The target was a 2Fe-2S ferredoxin-type domain-containing protein from Actinomycetes.

Target sequence: MRVEPLGVTIEVSPGETLIEAAWREGFDWPTVCYGQAQCAVCHVRVLDGVENLAPPESEEGDAIRTLLGARAGRLGEIRLACRLEVTGGAVVEKRGVRRS

Starting minibinder sequence: GYYEELLYIAMGAIRYVLREYGKKDKREAIRKLLMLRRWYLEDPYHRDAVELVDEALEEVRSQ

Co-folded model of the target and the binder:
């Protein structure tokens, strides 16, 4: 998984979410609820490789619809890093990611 | 466009902090709002959200 604009690669293990992998690799990822899918601060925009992302489960889908409403559909694919599992190469956009 | 949707996401995050912390733990609410403010300042696409955070900070501090 590549994260822009920072330009880092984060290796997301099977069963691990993107934000968990970021924490494990020593990145500070924007979040307020710390992975509870309630604040959407961890959200990413999928730039490439959407076919290599596990589809959202109902909790993530419900959170996106609740927090973004119909607006999510106008922006391409928005995902929550705290629920995003990866099956292959992909690129996401998330500003504010830093190495701790 | 995308930037308008980012503002709505920021509004949602601010509401979450106010709901979860605002009256229960003012210090933590202020700390979380300052974290959001930092992230929004660093992103040119979220600059309008900084003003919303500052409004929320004033609200918490006035209580």
């Amino acid at each position: 998984m590549r994260v822009e604009p920072l330009g880092v690669t984060i290796e997301v293990s099977p069963g691990e979410t993107l934000i968990e992998a970021a924490w494990r690799e020593g990145f500070d990822w924007p979040t307020v609820c710390y992975g509870q899918a309630q604040c959407a601060v961890c959200h990413v925009r999928v730039l490439d490789g959407v076919e290599n992302l596990a589809p959202p489960e109902s909790e993530e889908g419900d959170a996106i619809r609740t927090l973004l409403g119909a607006r999510a559909g106008r922006l391409g694919e928005i995902r929550l890093a705290c629920r995003l599992e990866v099956t292959g190469g992909a690129v996401v956009e998330k500003r504010g990611v830093r190495r701790s | 466009g995308y930037y308008e949707e980012l503002l709505y996401i920021a509004m949602g995050a601010i509401r979450y902090v106010l709901r979860e912390y605002g009256k229960k733990d003012k210090r933590e609410a202020i700390r979380k709002l300052l974290m959001l403010r930092r992230w929004y300042l660093e992103d040119p696409y979220h600059r309008d959200a900084v003003e919303l955070v500052d409004e929320a900070l004033e609200e918490v501090r006035s209580q």

Nothing was measured at the bench; all structures and effects on binding are a model's predictions.

The first mutant had leucine in place of Tyr2, histidine in place of Arg38 and tryptophan in place of Tyr45. The binder's Tyr2 had touched target Arg45 and Leu75, its Arg38 had paired with target Asp28 near the like-charged Arg98, and its Tyr45 had met target Arg95. Predicted binding was about the same, so the starting design remained the baseline. Leu2 kept target Arg45, His38 grazed target Arg98, and Trp45 had no lasting partner, suggesting that the lost contacts mattered little here.

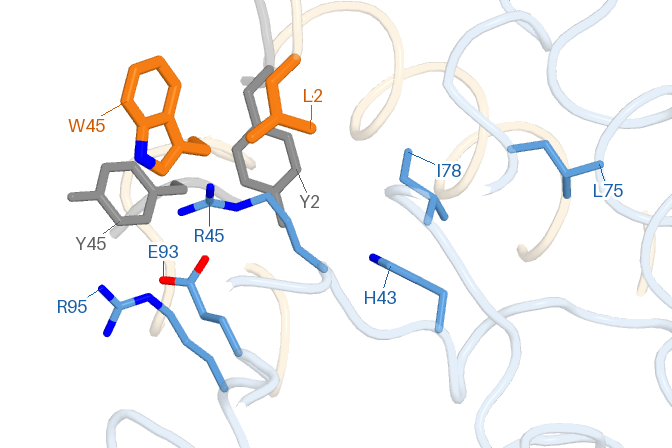
Leucine in place of Tyr2 and tryptophan in place of Tyr45, with old side chains gray, new ones orange and target residues, including Arg45, Leu75 and Arg95, blue. In every panel, a dashed line is a polar contact in that particular model; some don't hold up in repeat predictions, and the text doesn't count them.

Next came leucine in place of Glu42, a residue of the binder's second helix that formed a salt bridge with target Arg98. The predicted effect was neutral, and the change was not kept. Leucine only brushed Arg98, and the binder's Arg38 lost its bridge to target Asp28, so neither charge pair seemed essential.

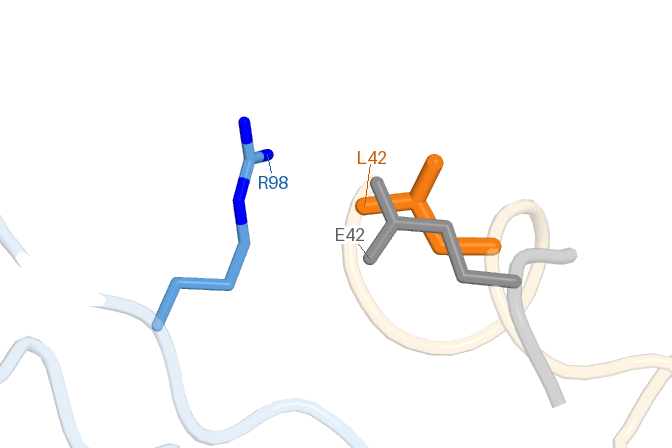
Leucine in place of Glu42, with target Arg98.

Glutamine in place of Tyr2, glutamine in place of Ile9 and aspartate in place of Glu42 were tried together. Ile9, on the binder's first helix, had rested against target Ala40, His43 and Leu68, while Tyr2 and Glu42 had their starting partners. The mutant was predicted to bind far more weakly and could not be placed reliably on the target. A polar amide in the largely nonpolar site of Ile9 was a plausible cause, though not an isolated one.

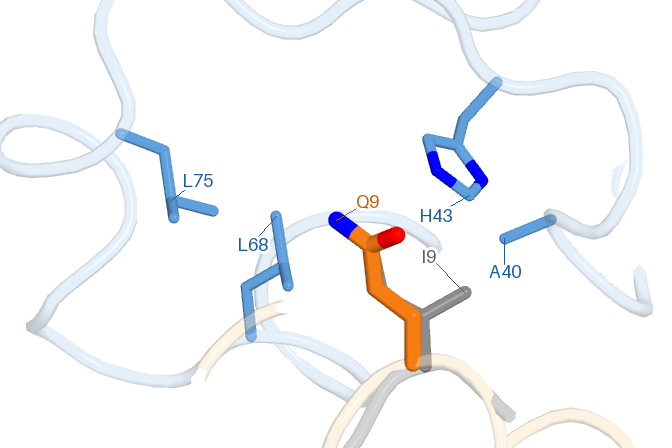
Glutamine in place of Ile9, with target Ala40, His43, Leu68 and Leu75.

Valine in place of Leu36 altered a second-helix residue that lay against target Val32 and Val41. Predicted binding was weaker than the baseline's. No dependable arrangement of the complex emerged, but the shorter valine may have failed to reach both partners, and its branched shape generally suits helices less well.

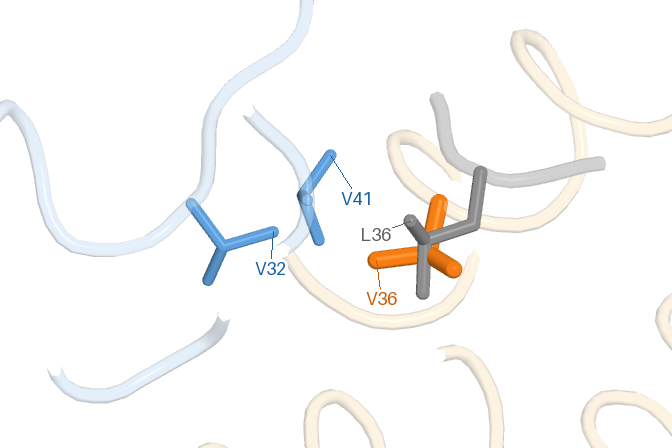
Valine in place of Leu36, with target Val32 and Val41.

Another mutant put tryptophan in place of both Leu36, beside the two target valines, and Arg38, beside target Asp28 and Arg98. The predicted effect was strongly negative. The binder's position again became uncertain. Together with the valine result, this hinted at a site sized for leucine, although the tryptophan at position 38 could have shared the blame.

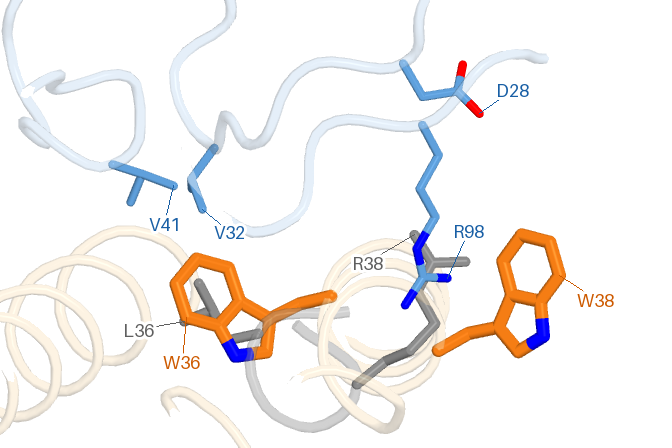
Tryptophan in place of Leu36 and Arg38, with target Asp28, Val32, Val41 and Arg98.

Glutamine in place of His46 changed a binder loop residue with no consistent target contact. Predicted binding was much stronger, and this mutant became the baseline. Gln46 made only glancing contact with target His43, while the binder's Tyr2, Arg38 and Tyr45 let go of target Leu75, Asp28 and Arg95, respectively. These contacts did not explain the gain.

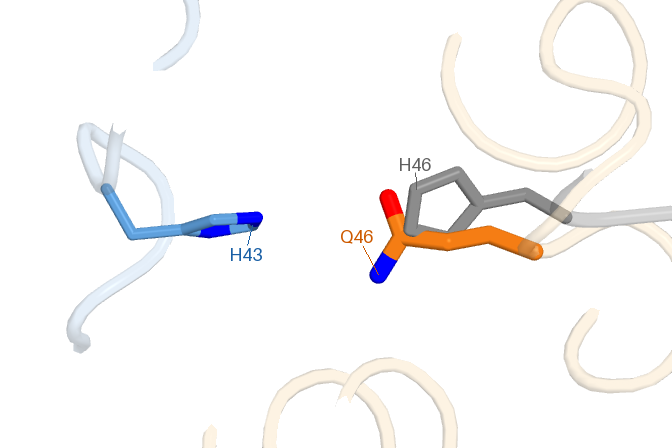
Glutamine in place of His46, with target His43.

The first helix then received glutamine in place of Glu5 and leucine in place of Ile9. Glu5 had touched target Leu68 and formed salt bridges with Arg71 and Arg74, while Ile9 had met target Ala40 and His43. The pair was predicted to stabilize the complex, and both changes were carried forward. Gln5 stayed against target Leu68 and hydrogen-bonded to the backbone of Arg71 and Ala72, and Leu9 reached target His43, Leu67 and Leu68, although the binder's Val17 left target Val32. An amide can donate hydrogen bonds to backbone carbonyls, which a carboxylate cannot, and leucine may have fitted the target's helical leucines better. Either could have supplied the gain.

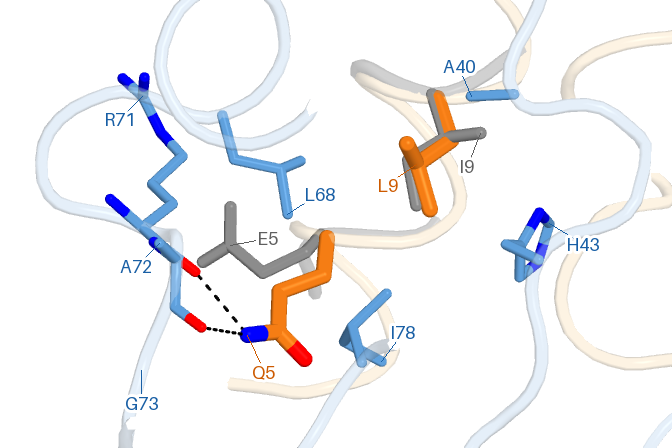
Glutamine in place of Glu5 and leucine in place of Ile9, with target His43, Leu68, Arg71 and Ala72.

Tryptophan in place of Glu42 revisited the salt bridge with target Arg98. This mutant was predicted to bind more weakly. The tryptophan found no stable partner, though the binder's Val17 regained target Val32. Since leucine had been tolerated here on an earlier baseline, the bulky ring seemed a likelier cause than the missing charge alone.

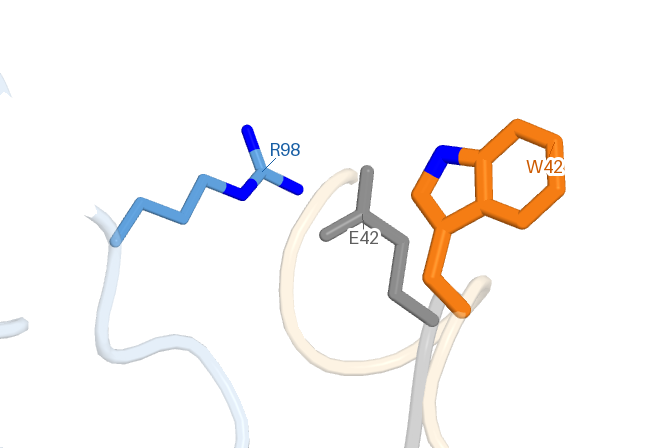
Tryptophan in place of Glu42, with target Arg98.

Phenylalanine in place of Tyr8 was combined with aspartate in place of Tyr16, both on the first helix. Tyr8 had leaned on and hydrogen-bonded to target Arg71, and Tyr16 had covered target loop residues Val32, Cys33, Gln38 and Cys39. Predicted binding was far weaker. Phe8 kept the contact without the bond, Asp16 scarcely reached target Gln38 and Cys39, and the binder's Gln5 lost its bond to target Ala72. Removing the broad ring from that loop probably cost most, but neither change was tested alone.

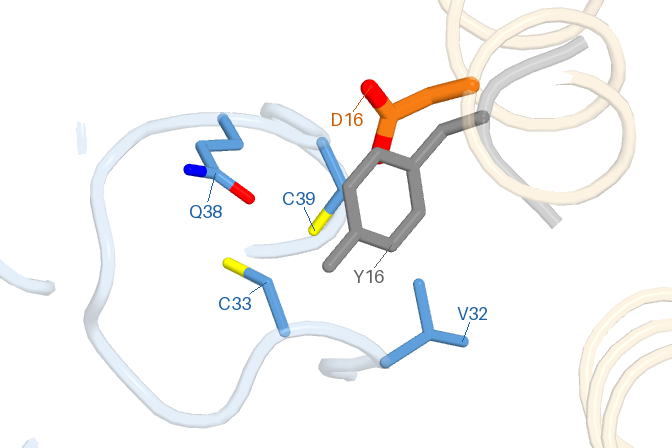
Aspartate in place of Tyr16, with target Val32, Cys33, Gln38 and Cys39.

The next mutant carried histidine in place of Gln5, glutamate in place of Arg38 and leucine in place of Asp43. Gln5 had engaged target Leu68, Arg71 and Ala72, Arg38 had sat near target Arg98, and the loop residue Asp43 had formed a salt bridge with target Arg95. These changes were predicted to destabilize the complex greatly. His5 touched target Arg71 and Leu75 without the backbone bonds, Glu38 had no regular partner, and Leu43 met target Arg95 without pairing charges. The lost polar contacts may have outweighed any relief of repulsion.

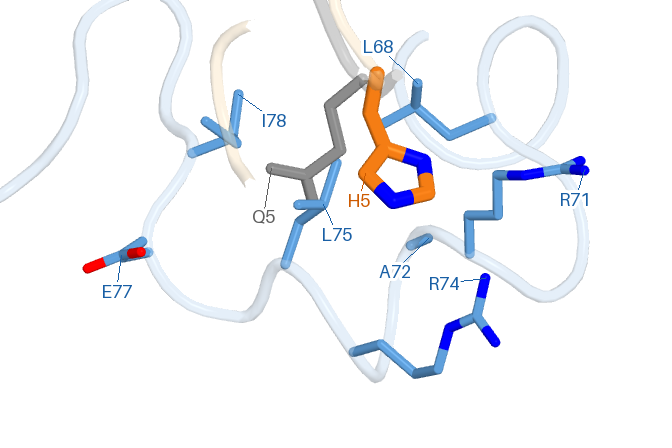
Histidine in place of Gln5, with target Leu68, Arg71, Ala72 and Leu75.

Alanine in place of Leu6 and methionine in place of Leu7 came with tyrosine in place of Trp39. On the first helix, Leu6 had touched target His43 and Leu7 had lacked a steady partner; on the second, Trp39 had lain against target Pro30, Thr31 and Val41. The predicted effect was positive, and all three entered the baseline. Tyr39 met target Pro30, Val41 and Gly96 and hydrogen-bonded to Lys94. Ala6 and Met7 made no lasting contact, but the binder's Tyr2 gained a hydrogen bond to target His43, and Gln5 reached target Ile78. The smaller alanine may have made room for Tyr2, though the new hydroxyl at position 39 could also have helped.

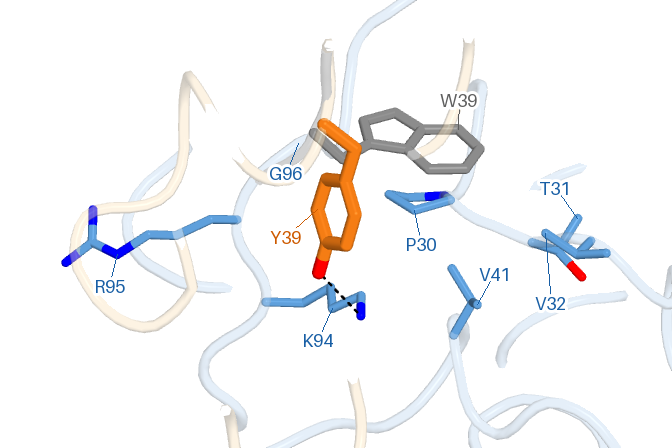
Tyrosine in place of Trp39, with target Pro30, Thr31, Val41, Lys94 and Gly96.

Proline in place of Tyr2 was paired with serine in place of Ala13. Tyr2 now spanned target His43, Arg45 and Ile78, while Ala13, further along the first helix, lightly touched target Cys39 and Val41. The mutant was predicted to bind much more weakly. Pro2 retained only target Arg45, adding a hydrogen bond through its own backbone, and Ser13 bonded to the backbone of target Cys39. The new bonds apparently could not offset the missing ring and the second helix's reduced contact with target Val32 and Val41.

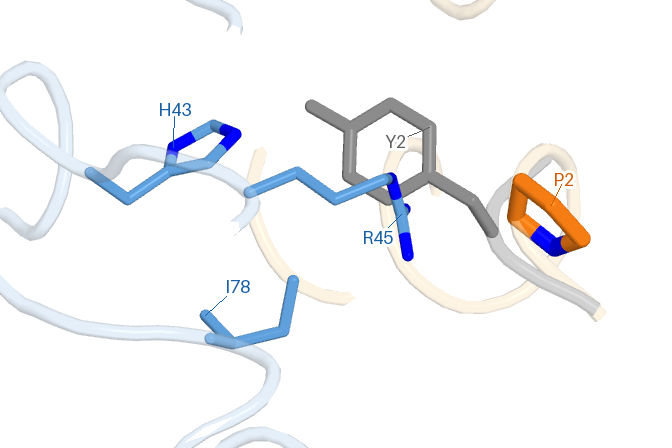
Proline in place of Tyr2, with target His43, Arg45 and Ile78.

Phenylalanine in place of Tyr40 removed a hydroxyl from a second-helix residue with no persistent target contact. This mutant was predicted to bind more tightly and became the baseline. Phe40 also stayed off the target. The neighboring Tyr39 moved its hydrogen bond from target Lys94 to the backbone of Thr31, while the binder's Asp43 lost its salt bridge and Val17 left target Val32. The benefit may have been indirect, perhaps through the binder's own packing.

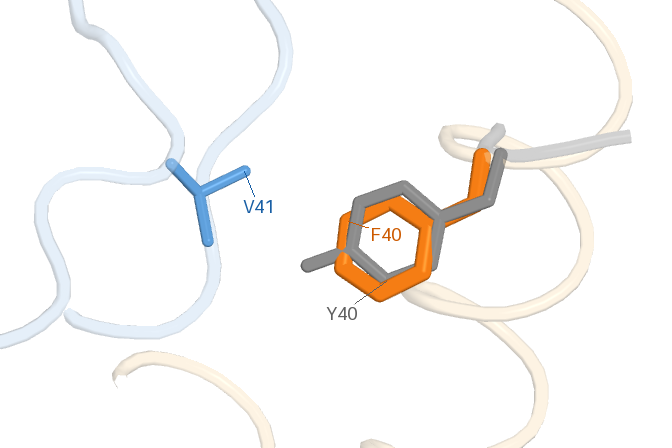
Phenylalanine in place of Tyr40, with target Val41.

Phenylalanine in place of Gln5, glutamine in place of Tyr39 and glycine in place of Asp43 followed. Gln5 had bonded to the target backbone at Arg71 and Ala72, Tyr39 had covered target Pro30, Thr31 and Val41, and Asp43 had touched target Arg95. Predicted binding was far weaker. The model found no convincing placement, possibly because both helices had lost their anchoring side chains at once.

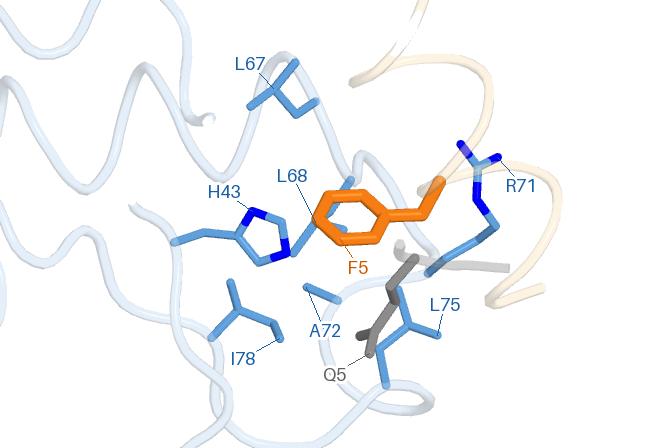
Phenylalanine in place of Gln5, with target Leu68, Arg71, Ala72 and Ile78.

Leucine in place of Tyr2 returned alongside valine in place of Tyr39. The first ring had contacted target His43, Arg45 and Ile78, and the second target Pro30, Thr31 and Val41. The predicted effect was sharply negative. Leu2 held only target Arg45 and Val39 only target Pro30, and the binder's Met35 and Leu36 came away from target Val32. Valine was probably too short, but Leu2 may also have hurt, since it had been tolerated only before Tyr2 engaged His43.

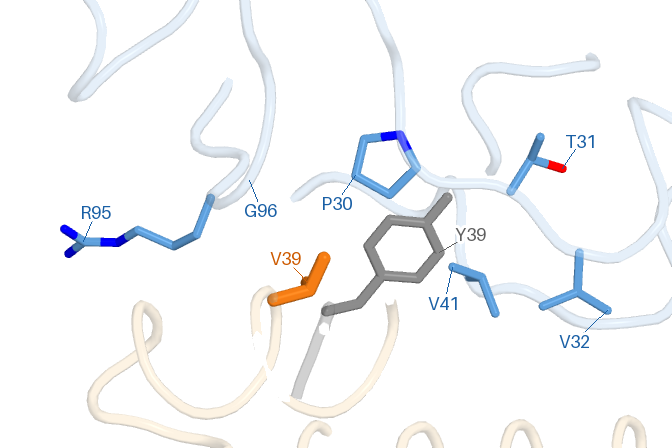
Valine in place of Tyr39, with target Pro30, Thr31, Val32 and Val41.

The second helix next took tyrosine in place of Lys32 and methionine in place of Tyr39. Lys32 had touched target Val32 and bonded to its backbone, much as Tyr39 had done at target Thr31. The pair was predicted to destabilize the complex. Tyr32 met target Val32 and Tyr34, and Met39 kept target Pro30 and Val41, but both backbone bonds vanished and the binder's Met35 and Leu36 again left Val32. Nonpolar contact alone seemed an incomplete substitute.

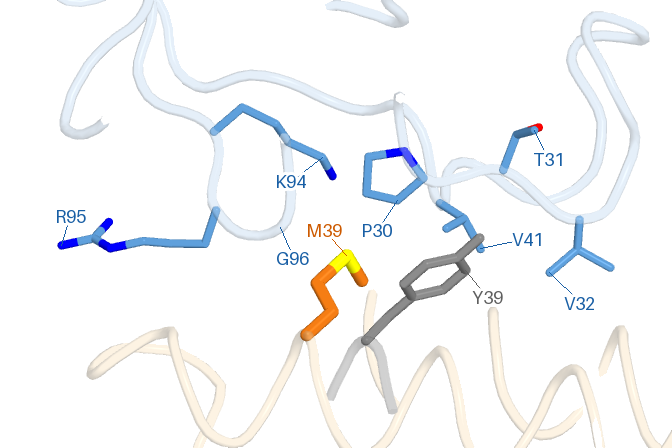
Methionine in place of Tyr39, with target Pro30, Thr31, Val32 and Val41.

Another mutant combined isoleucine in place of Gln5, tryptophan in place of Leu9 and methionine in place of Ala13. Gln5 had held the target backbone at Arg71 and Ala72, Leu9 had nestled against target His43, Leu67 and Leu68, and Ala13 had skimmed target Cys39 and Val41. Predicted binding was much weaker. The binder's placement was unresolved, but added bulk along one helix face may have crowded the target, and isoleucine could not supply glutamine's hydrogen bonds.

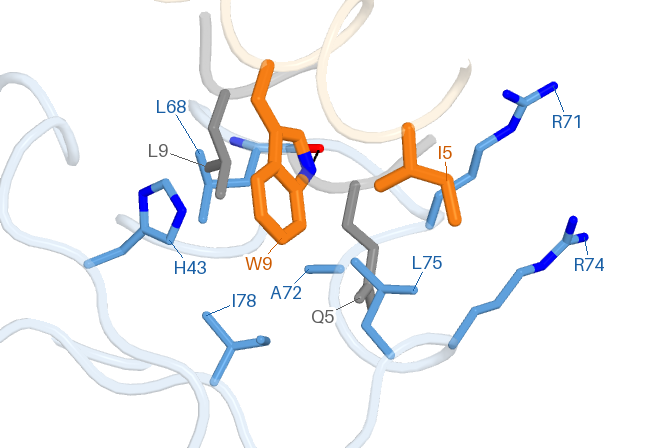
Tryptophan in place of Leu9 and isoleucine in place of Gln5, with target His43, Leu68, Arg71 and Ala72.

The best design overall was the baseline reached with phenylalanine in place of Tyr40, which also carried Gln5, Ala6, Met7, Leu9, Tyr39 and Gln46. It was predicted to bind far more tightly than the starting design, with a confidently modelled interface.

Final sequence: GYYEQAMYLAMGAIRYVLREYGKKDKREAIRKLLMLRRYFLEDPYQRDAVELVDEALEEVRSQ

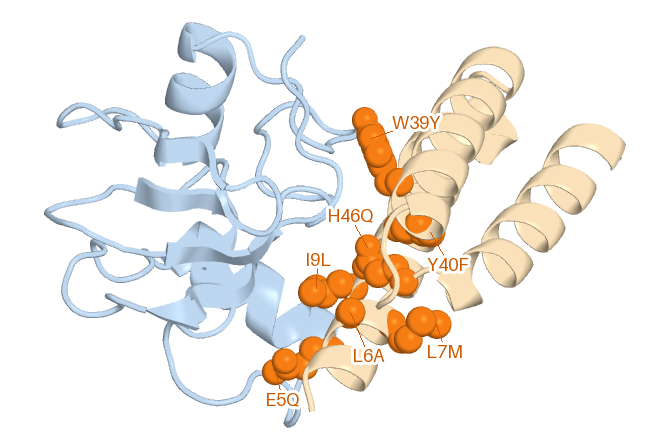
The whole final complex, with the target pale blue, the binder pale orange and side chains that differ from the start as orange spheres.

On the binder's first helix, the predictions favored tyrosine at position 2 against target His43, Arg45 and Ile78, an amide at 5 for the target backbone at Arg71 and Ala72, leucine at 9 beside target Leu67 and Leu68, a small alanine at 13, and an aromatic ring at 16 over the target's cysteine-bearing loop. On the second helix, they favored leucine at 36 against target Val32 and Val41, flanked by lysine at 32 and tyrosine at 39, each combining close contact with a hydrogen bond to the target backbone. Most of these preferences were inferred from combined changes. The gains traced to single changes, Gln46 and Phe40, came from binder residues with little or no target contact.

The predictions disfavored shortening Leu36, putting tryptophan at 42, and combinations that added bulk at 5, 9, 13 or 36, made 9 polar, or removed the rings at 16 and 39. Several salt bridges were lost without a net predicted penalty, so despite its many arginines, this site appeared to reward well-fitted side chains and backbone hydrogen bonds more than charge pairing.